What a binder needs on one face of a YebY family protein

The surface in question belongs to a YebY family protein from an unclassified Deinococcus. The binder covers a patch where greasy side chains, several of them aromatic, sit beside charged residues and exposed stretches of backbone. The binder is a small protein of three helices with a short tail.

Target sequence: MTVALVFGGALLLSTLFGRPSSSDREGTAVAPPPGTITQEAFGEDWPFVYSAGVLRCEGQDGFGAVTFTPATASAQTYAVNGVARGQAAARGWNDEPFSIVRDGGNIGPIIQRALQDCR
Starting binder sequence: SMSLKELLEQFRENYEKLLKKYKKFEDKDPELNEAIKELLIKYAKFYEELKEAIKNGASEISKKELNYINYEFSF

In the starting design, helix 1 of the binder lays Leu18 and Phe25 against target Phe63, while Lys21 and Lys24 pair with target Asp61. Helix 2 adds Leu32 and Ile36, also against Phe63. Helix 3 brings Asn67, Tyr68, Tyr71 and Glu72 to the region around target Arg85, Phe98 and Ile107, and the tail ends with binder Phe75 on Phe63. Every structure and every change in binding described here is a computer model's prediction; none was observed in an experiment.

Each candidate below is made from the best design so far and compared with it.

Problem: Should I expect Ala35Val + Tyr71Val, on helices 2 and 3, to boost binding?

Solution: No, expect a decline in predicted binding. Val35 gains a firmer hold on target Val83. Val71 keeps its backbone bond to Gly82 but loses Tyr71's contacts with Val80 and Asn81 and its side-chain hydrogen bond to the backbone of Asp95. The modelled binder also shifts. Valine has no hydroxyl to replace that bond, which probably contributes, though the pair cannot be separated. The starting design stays in place.

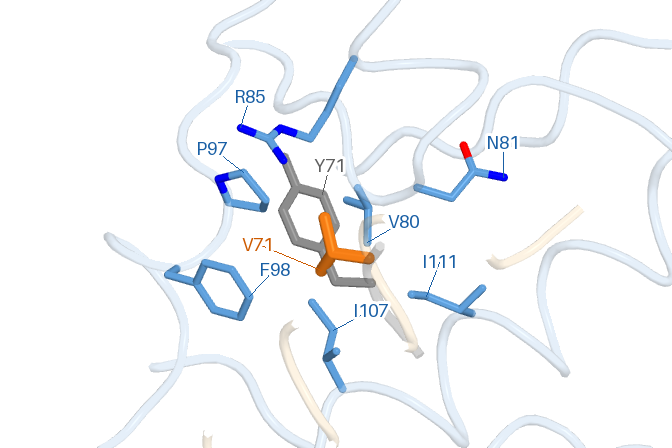
Tyr71Val in close-up, with the old side chain gray, the new one orange and target residues, including Arg85, Pro97 and Phe98, blue. These views use one predicted model apiece and draw its polar contacts as dashes; the text counts only contacts that most of the models share.

Problem: Does Leu4Pro + Tyr68Phe, on helices 1 and 3, give this binder better affinity for the target than the best design so far has?

Solution: No, poorer affinity is predicted. Residue 4 touches nothing on the target before or after, and Phe68 rests on target Phe98 just as Tyr68 does. The losses lie elsewhere: binder Asn67 gives up Phe98 and a hydrogen bond to the backbone of Gly105, and Glu31 loses its salt bridge with Arg91. The contacts do not show which edit is responsible. The starting design still leads.

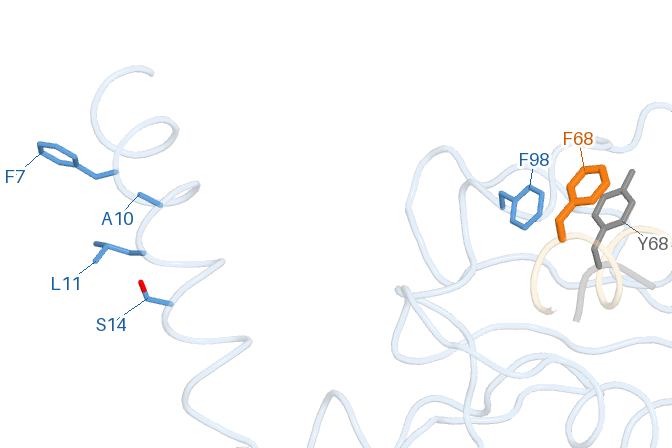
Tyr68Phe in close-up, with target Phe7, Ala10, Leu11, Ser14 and Phe98.

Problem: Does Asn67Phe, on helix 3, leave the binding affinity of the binder intact?

Solution: No, predicted affinity drops by a large margin. The side chain of Asn67 hydrogen-bonds to the backbone of target Gly105 and Ile107. Phe67 lies against Phe98, Val101 and Ile107 instead, and both bonds disappear. The likely reason is that a phenylalanine side chain cannot make hydrogen bonds of this kind to exposed backbone. The starting design is kept.

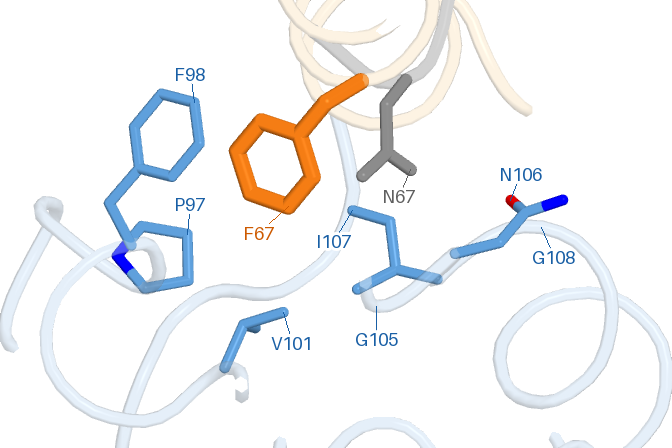
Asn67Phe in close-up, with target residues including Phe98, Val101, Gly105 and Ile107.

Problem: Estimate whether Asn67Gln + Glu72Leu, both on helix 3, improves, impairs, or maintains binding.

Solution: It likely improves binding, by the model's prediction. The side chain of Gln67 hydrogen-bonds to the backbone of target Arg102, Gly104 and Gly105. Leu72 gives up Glu72's salt bridge with Arg85 and has only a light touch there. Lys21 also loses its pairing with Asp61. Glutamine keeps asparagine's amide on a longer arm, which may explain the wider reach, but the two edits are not tested apart. Both are carried forward in the new best design.

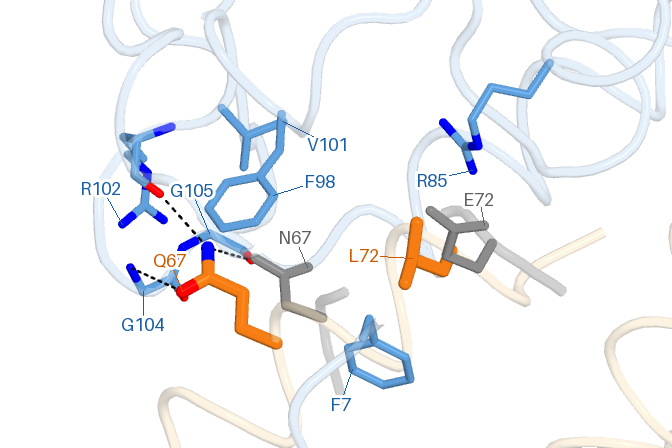
Asn67Gln and Glu72Leu in close-up, with target residues including Arg85, Arg102, Gly104 and Gly105.

Problem: What does Leu18Tyr + Lys21Val, both on helix 1, do to binding?

Solution: It weakens predicted binding severely. Yet both new side chains still rest on target Phe63, as Leu18 and Lys21 do in the best design so far. The contacts therefore do not explain so large a loss, nor do they say which edit matters more. Neither is kept.

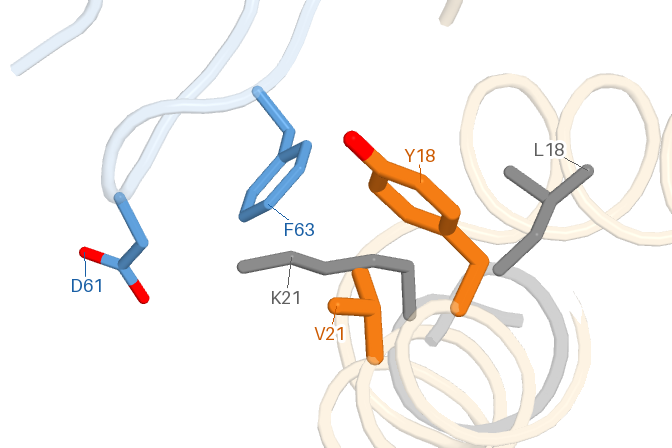
Leu18Tyr and Lys21Val in close-up, with target Asp61 and Phe63.

Problem: Should I expect Leu4Ile + Gln67Phe, on helices 1 and 3, to boost binding?

Solution: No, expect a steep decline in predicted binding. Residue 4 stays clear of the target either way. Phe67 reaches Phe98, Val101 and Ile107, but the side-chain bonds from Gln67 to the backbone of Arg102, Gly104 and Gly105 are gone. The modelled binder shifts, and Tyr71 loses its contact with Phe98. As with the earlier phenylalanine here, losing the polar amide is a plausible cause. The best design so far is unchanged.

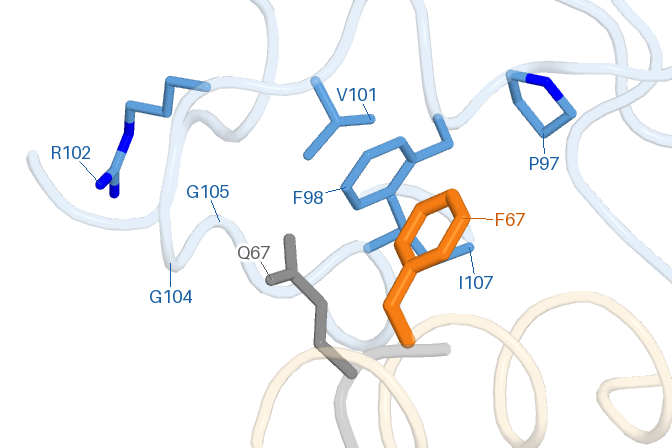
Gln67Phe in close-up, with target residues including Phe98, Val101, Arg102, Gly104 and Ile107.

Problem: Does Asn56Gln + Phe75Gln, on helix 2 and the tail, give this binder better affinity for the target than the best design so far has?

Solution: No, poorer affinity is predicted. Residue 56 makes no contact in either version. Phe75 leaves target Phe63, and Gln75 bonds through its backbone to Asn81 instead. Neighbouring Ser74 gains hydrogen bonds to Arg85 and to the backbone of Gly82, but these do not rescue the candidate. A polar side chain probably replaces the aromatic contact poorly. Phe75 and Asn56 remain.

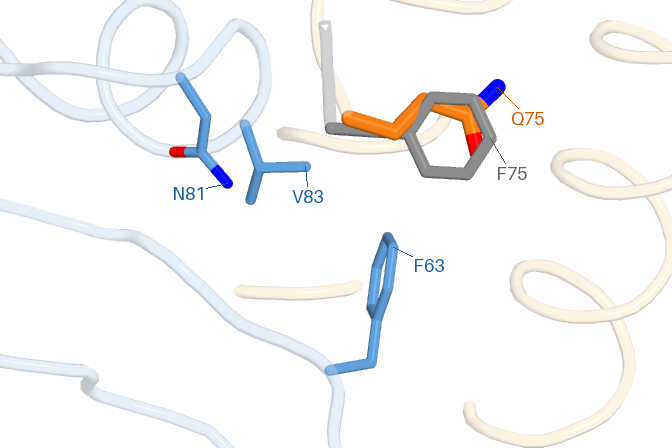
Phe75Gln in close-up, with target Phe63, Asn81 and Val83.

Problem: Does Lys21Arg + Glu31Asp, on helices 1 and 2, leave the binding affinity of the binder intact?

Solution: No, predicted affinity drops. Arg21 lies on target Phe63 much as Lys21 does. Glu31 rests on Gln87 and forms a salt bridge with Arg91, whereas Asp31 only grazes Gln87. Aspartate carries the same charge on a shorter side chain, so lost reach may be part of the story. The edits arrive together, so this remains a suggestion, and neither is kept.

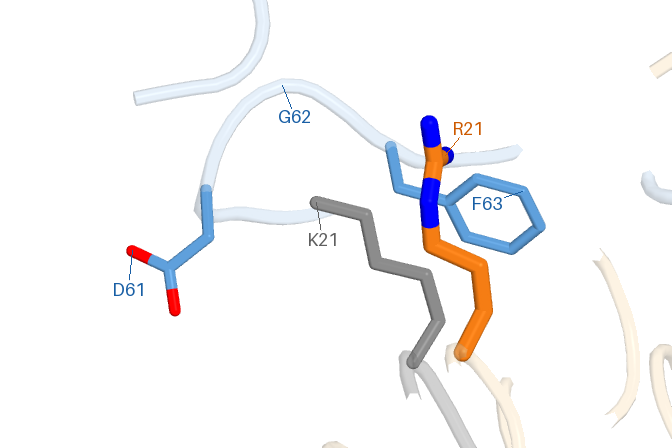
Lys21Arg in close-up, with target Asp61, Gly62 and Phe63.

Problem: Estimate whether Lys28Glu, in the loop between helices 1 and 2, improves, impairs, or maintains binding.

Solution: It likely impairs binding, and the predicted loss is large. Both Lys28 and Glu28 merely brush target Gln60, so the contacts themselves hardly change. What changes is the charge, from positive to negative, and a negative side chain may be unwelcome so near acidic Asp61. Lys28 stays.

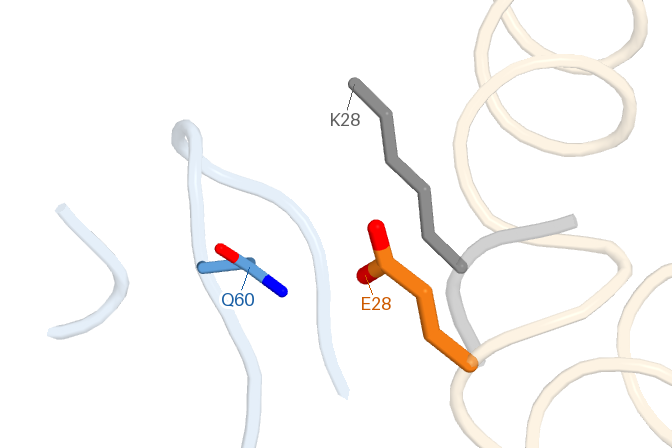
Lys28Glu in close-up, with target Gln60.

Problem: What does Ala35Gln, on helix 2, do to binding?

Solution: It weakens predicted binding severely. Ala35 nestles against target Val83, Gly86 and Gln87. Gln35 hydrogen-bonds to Gln87 but gives up the other two. Elsewhere, binder Phe25 loses Phe63 and Gln67 loses Gly104. The larger, polar side chain probably suits this close-fitting spot less well than alanine does. Ala35 is retained.

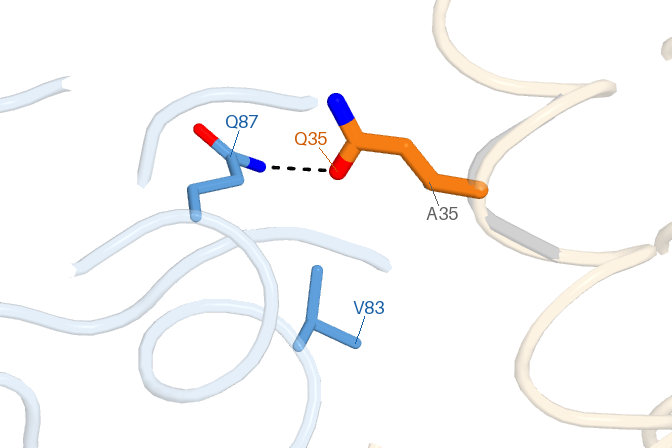
Ala35Gln in close-up, with the old binder laid onto the new pose and target Val83 and Gln87 drawn.

Problem: Should I expect Leu18Lys + Glu65Gln, on helices 1 and 3, to boost binding?

Solution: No, expect a steep decline in predicted binding. Leu18 rests on target Phe63; Lys18 touches nothing. Residue 65 is away from the target in both versions. The modelled binder shifts, and Lys24 loses its salt bridge with Asp61. Swapping a greasy side chain for a charged one beside Phe63 is a likely contributor. The best design so far keeps Leu18 and Glu65.

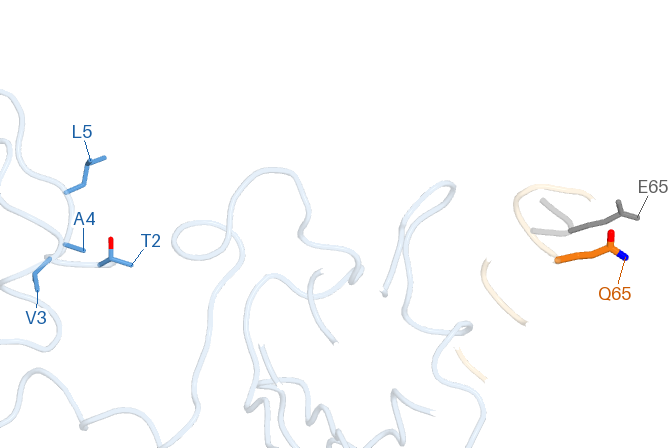
Glu65Gln in close-up, with target Thr2, Val3, Ala4 and Leu5.

Problem: Does Ala58Tyr + Tyr68Gly, in a loop and on helix 3, give this binder better affinity for the target than the best design so far has?

Solution: No, much poorer affinity is predicted. Tyr58 finds no partner on the target, just like Ala58. At position 68, the contact with target Phe98 shrinks to a faint one. Glycine has no side chain to offer and tends to loosen a helix, which may hurt here, although the partner edit cannot be excluded. Neither edit is adopted.

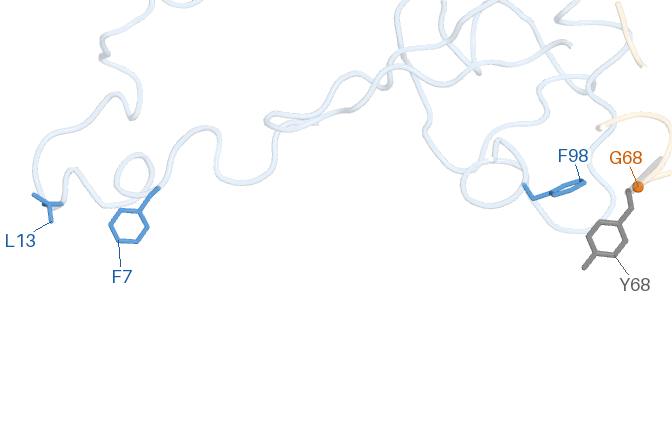
Tyr68Gly in close-up, with target Phe7, Leu13 and Phe98.

Problem: Does Leu18Glu + Ala35Leu, on helices 1 and 2, leave the binding affinity of the binder intact?

Solution: No, predicted affinity drops sharply. Glu18 has only a trace of Leu18's contact with target Phe63. Leu35 still reaches Val83, Gly86 and Gln87, as Ala35 does. The modelled binder shifts and Lys24 loses its salt bridge with Asp61. A negative charge next to greasy Phe63 is a reasonable suspect, but the bulkier Leu35 may also matter. Leu18 and Ala35 stay.

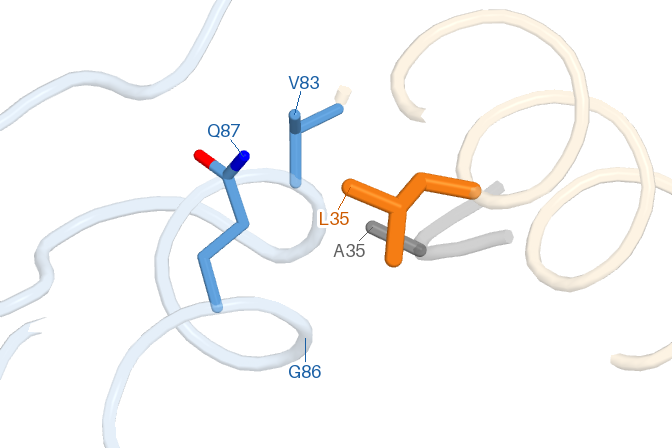
Ala35Leu in close-up, with target Val83, Gly86 and Gln87.

Problem: Estimate whether Glu65Asp + Leu72Ala, both on helix 3, improves, impairs, or maintains binding.

Solution: It likely impairs binding, with a large predicted loss. Residue 65 has no target contact to lose. Ala72 actually sits more firmly on target Arg85 than Leu72 does, so the direct contact does not explain the result. The modelled binder shifts, though: Gln67 leaves Gly104, Tyr68 leaves Phe98, and Tyr71 loses its backbone bond to Arg85. Which edit prompts this is unclear, and neither is carried forward.

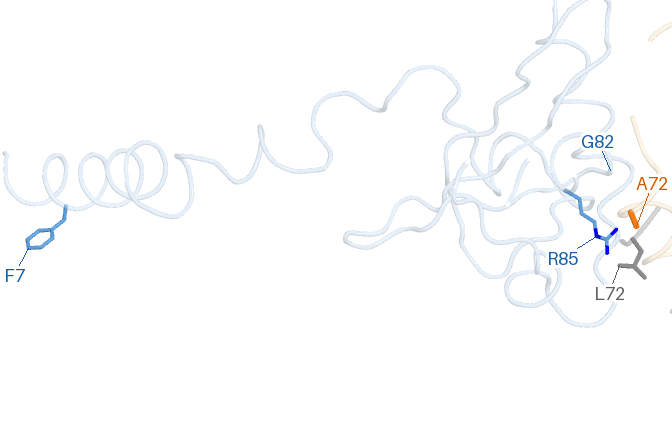
Leu72Ala in close-up, with target Phe7, Gly82 and Arg85.

Problem: What does Tyr71Asp + Phe75Gln, on helix 3 and the tail, do to binding?

Solution: It weakens predicted binding severely. In the best design so far, Tyr71 lies along target Arg85, Pro97, Phe98 and Ile107, and Phe75 covers Phe63. The model cannot place the edited binder with confidence, so its new contacts cannot be described. Losing two aromatic side chains at once is a plausible cause. Both are retained.

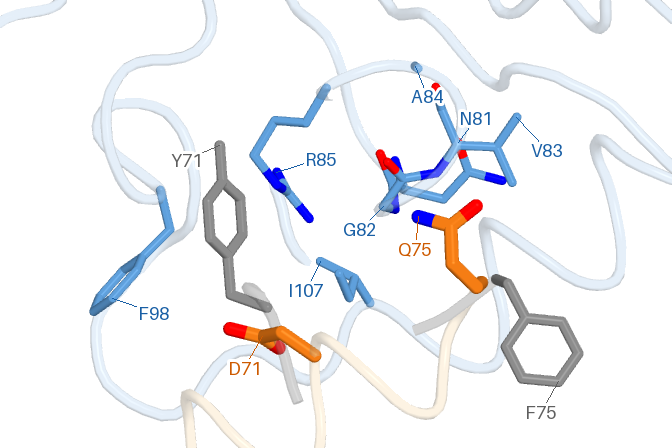
Tyr71Asp and Phe75Gln laid onto the earlier design's pose, with target residues including Arg85, Phe98 and Ile107.

Problem: Should I expect Leu18Tyr + Phe75His, on helix 1 and the tail, to boost binding?

Solution: No, expect a steep decline in predicted binding. Leu18 and Phe75 both rest on target Phe63 beforehand. Here too the model gives no trustworthy placement for the edited binder, so what replaces those contacts is unknown. Both edits bring more polar side chains to a greasy spot, which may count against them. The best design so far is unchanged.

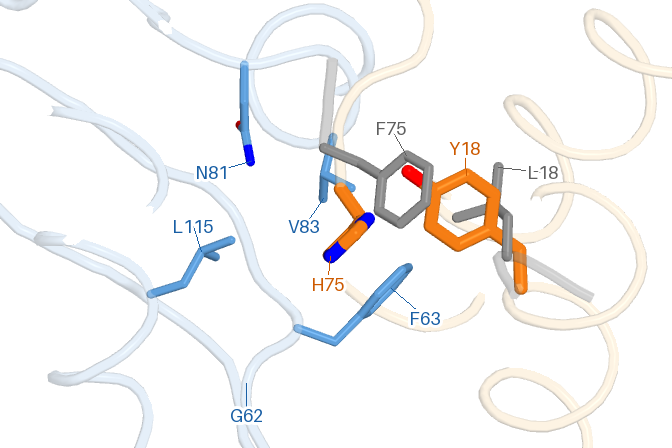
Leu18Tyr and Phe75His in close-up, with target residues including Phe63, Asn81 and Leu115.

Problem: Does Ile36Ala + Tyr68Val, on helices 2 and 3, give this binder better affinity for the target than the best design so far has?

Solution: Yes, better affinity is predicted. Ala36 still meets target Phe63, while Val68 has only a slight contact with Phe98. Elsewhere, Lys21 regains its salt bridge with Asp61 and a side-chain hydrogen bond to that residue's backbone, and Leu32 reaches Gly59. The recovered charge pairing may help, though Gln67 loses Gly104 and the two edits are not separated. Both join the new best design.

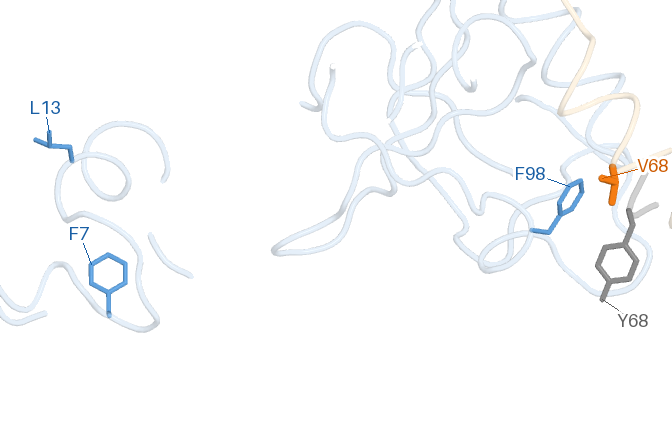
Tyr68Val in close-up, with target Phe7, Leu13 and Phe98.

Problem: Does Asn70Ile, on helix 3, leave the binding affinity of the binder intact?

Solution: No, predicted affinity actually increases. Asn70 only skims target Ile111, whereas Ile70 settles against Val6 and Ile107. A greasy side chain probably suits these greasy neighbours better than a polar amide. This edit stands alone, so the predicted gain belongs to it, and it is carried forward.

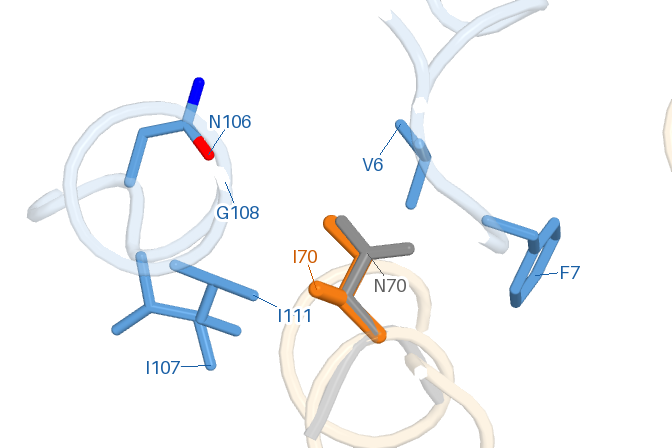
Asn70Ile in close-up, with the old binder laid onto the new pose and target residues including Val6, Ile107 and Ile111.

The overall best design is therefore the one carrying Asn67Gln, Glu72Leu, Ile36Ala, Tyr68Val and Asn70Ile. It is predicted to bind far better than the starting design.

Final binder sequence: SMSLKELLEQFRENYEKLLKKYKKFEDKDPELNEAAKELLIKYAKFYEELKEAIKNGASEISKKELQVIIYLFSF

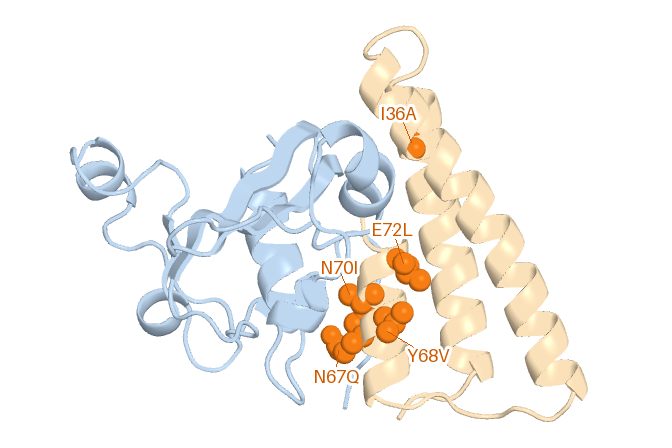
The whole final complex, with the target pale blue, the binder pale orange and the side chains that differ from the start shown as orange spheres.

What does this target want from a binder? The predictions favor a greasy cluster over target Phe63, built in the final model from Leu18, Phe25, Leu32, Ala35, Ala36 and Phe75. Every replacement tried at Leu18 or Phe75 loses, though always with a partner edit. Beside the cluster, Lys21 and Lys24 pair with Asp61, and Lys28 is best left positive.

On helix 3, position 67 favors a polar amide that can bond to exposed target backbone; phenylalanine there loses heavily, even alone. Tyr71 combines a broad aromatic face with a hydrogen bond to the backbone of Asp95, and neither valine nor aspartate replaces it well in the pairs tried. Position 70 favors a greasy side chain against Val6 and Ile107. Leucine at 72 and valine at 68 belong to winning pairs, so their separate value is unproven.

Avoid charge beside Phe63, and avoid enlarging Ala35: glutamine fails there alone, and valine and leucine fail in pairs. Finally, do not judge an edit by its own contacts only, since several losing candidates keep theirs.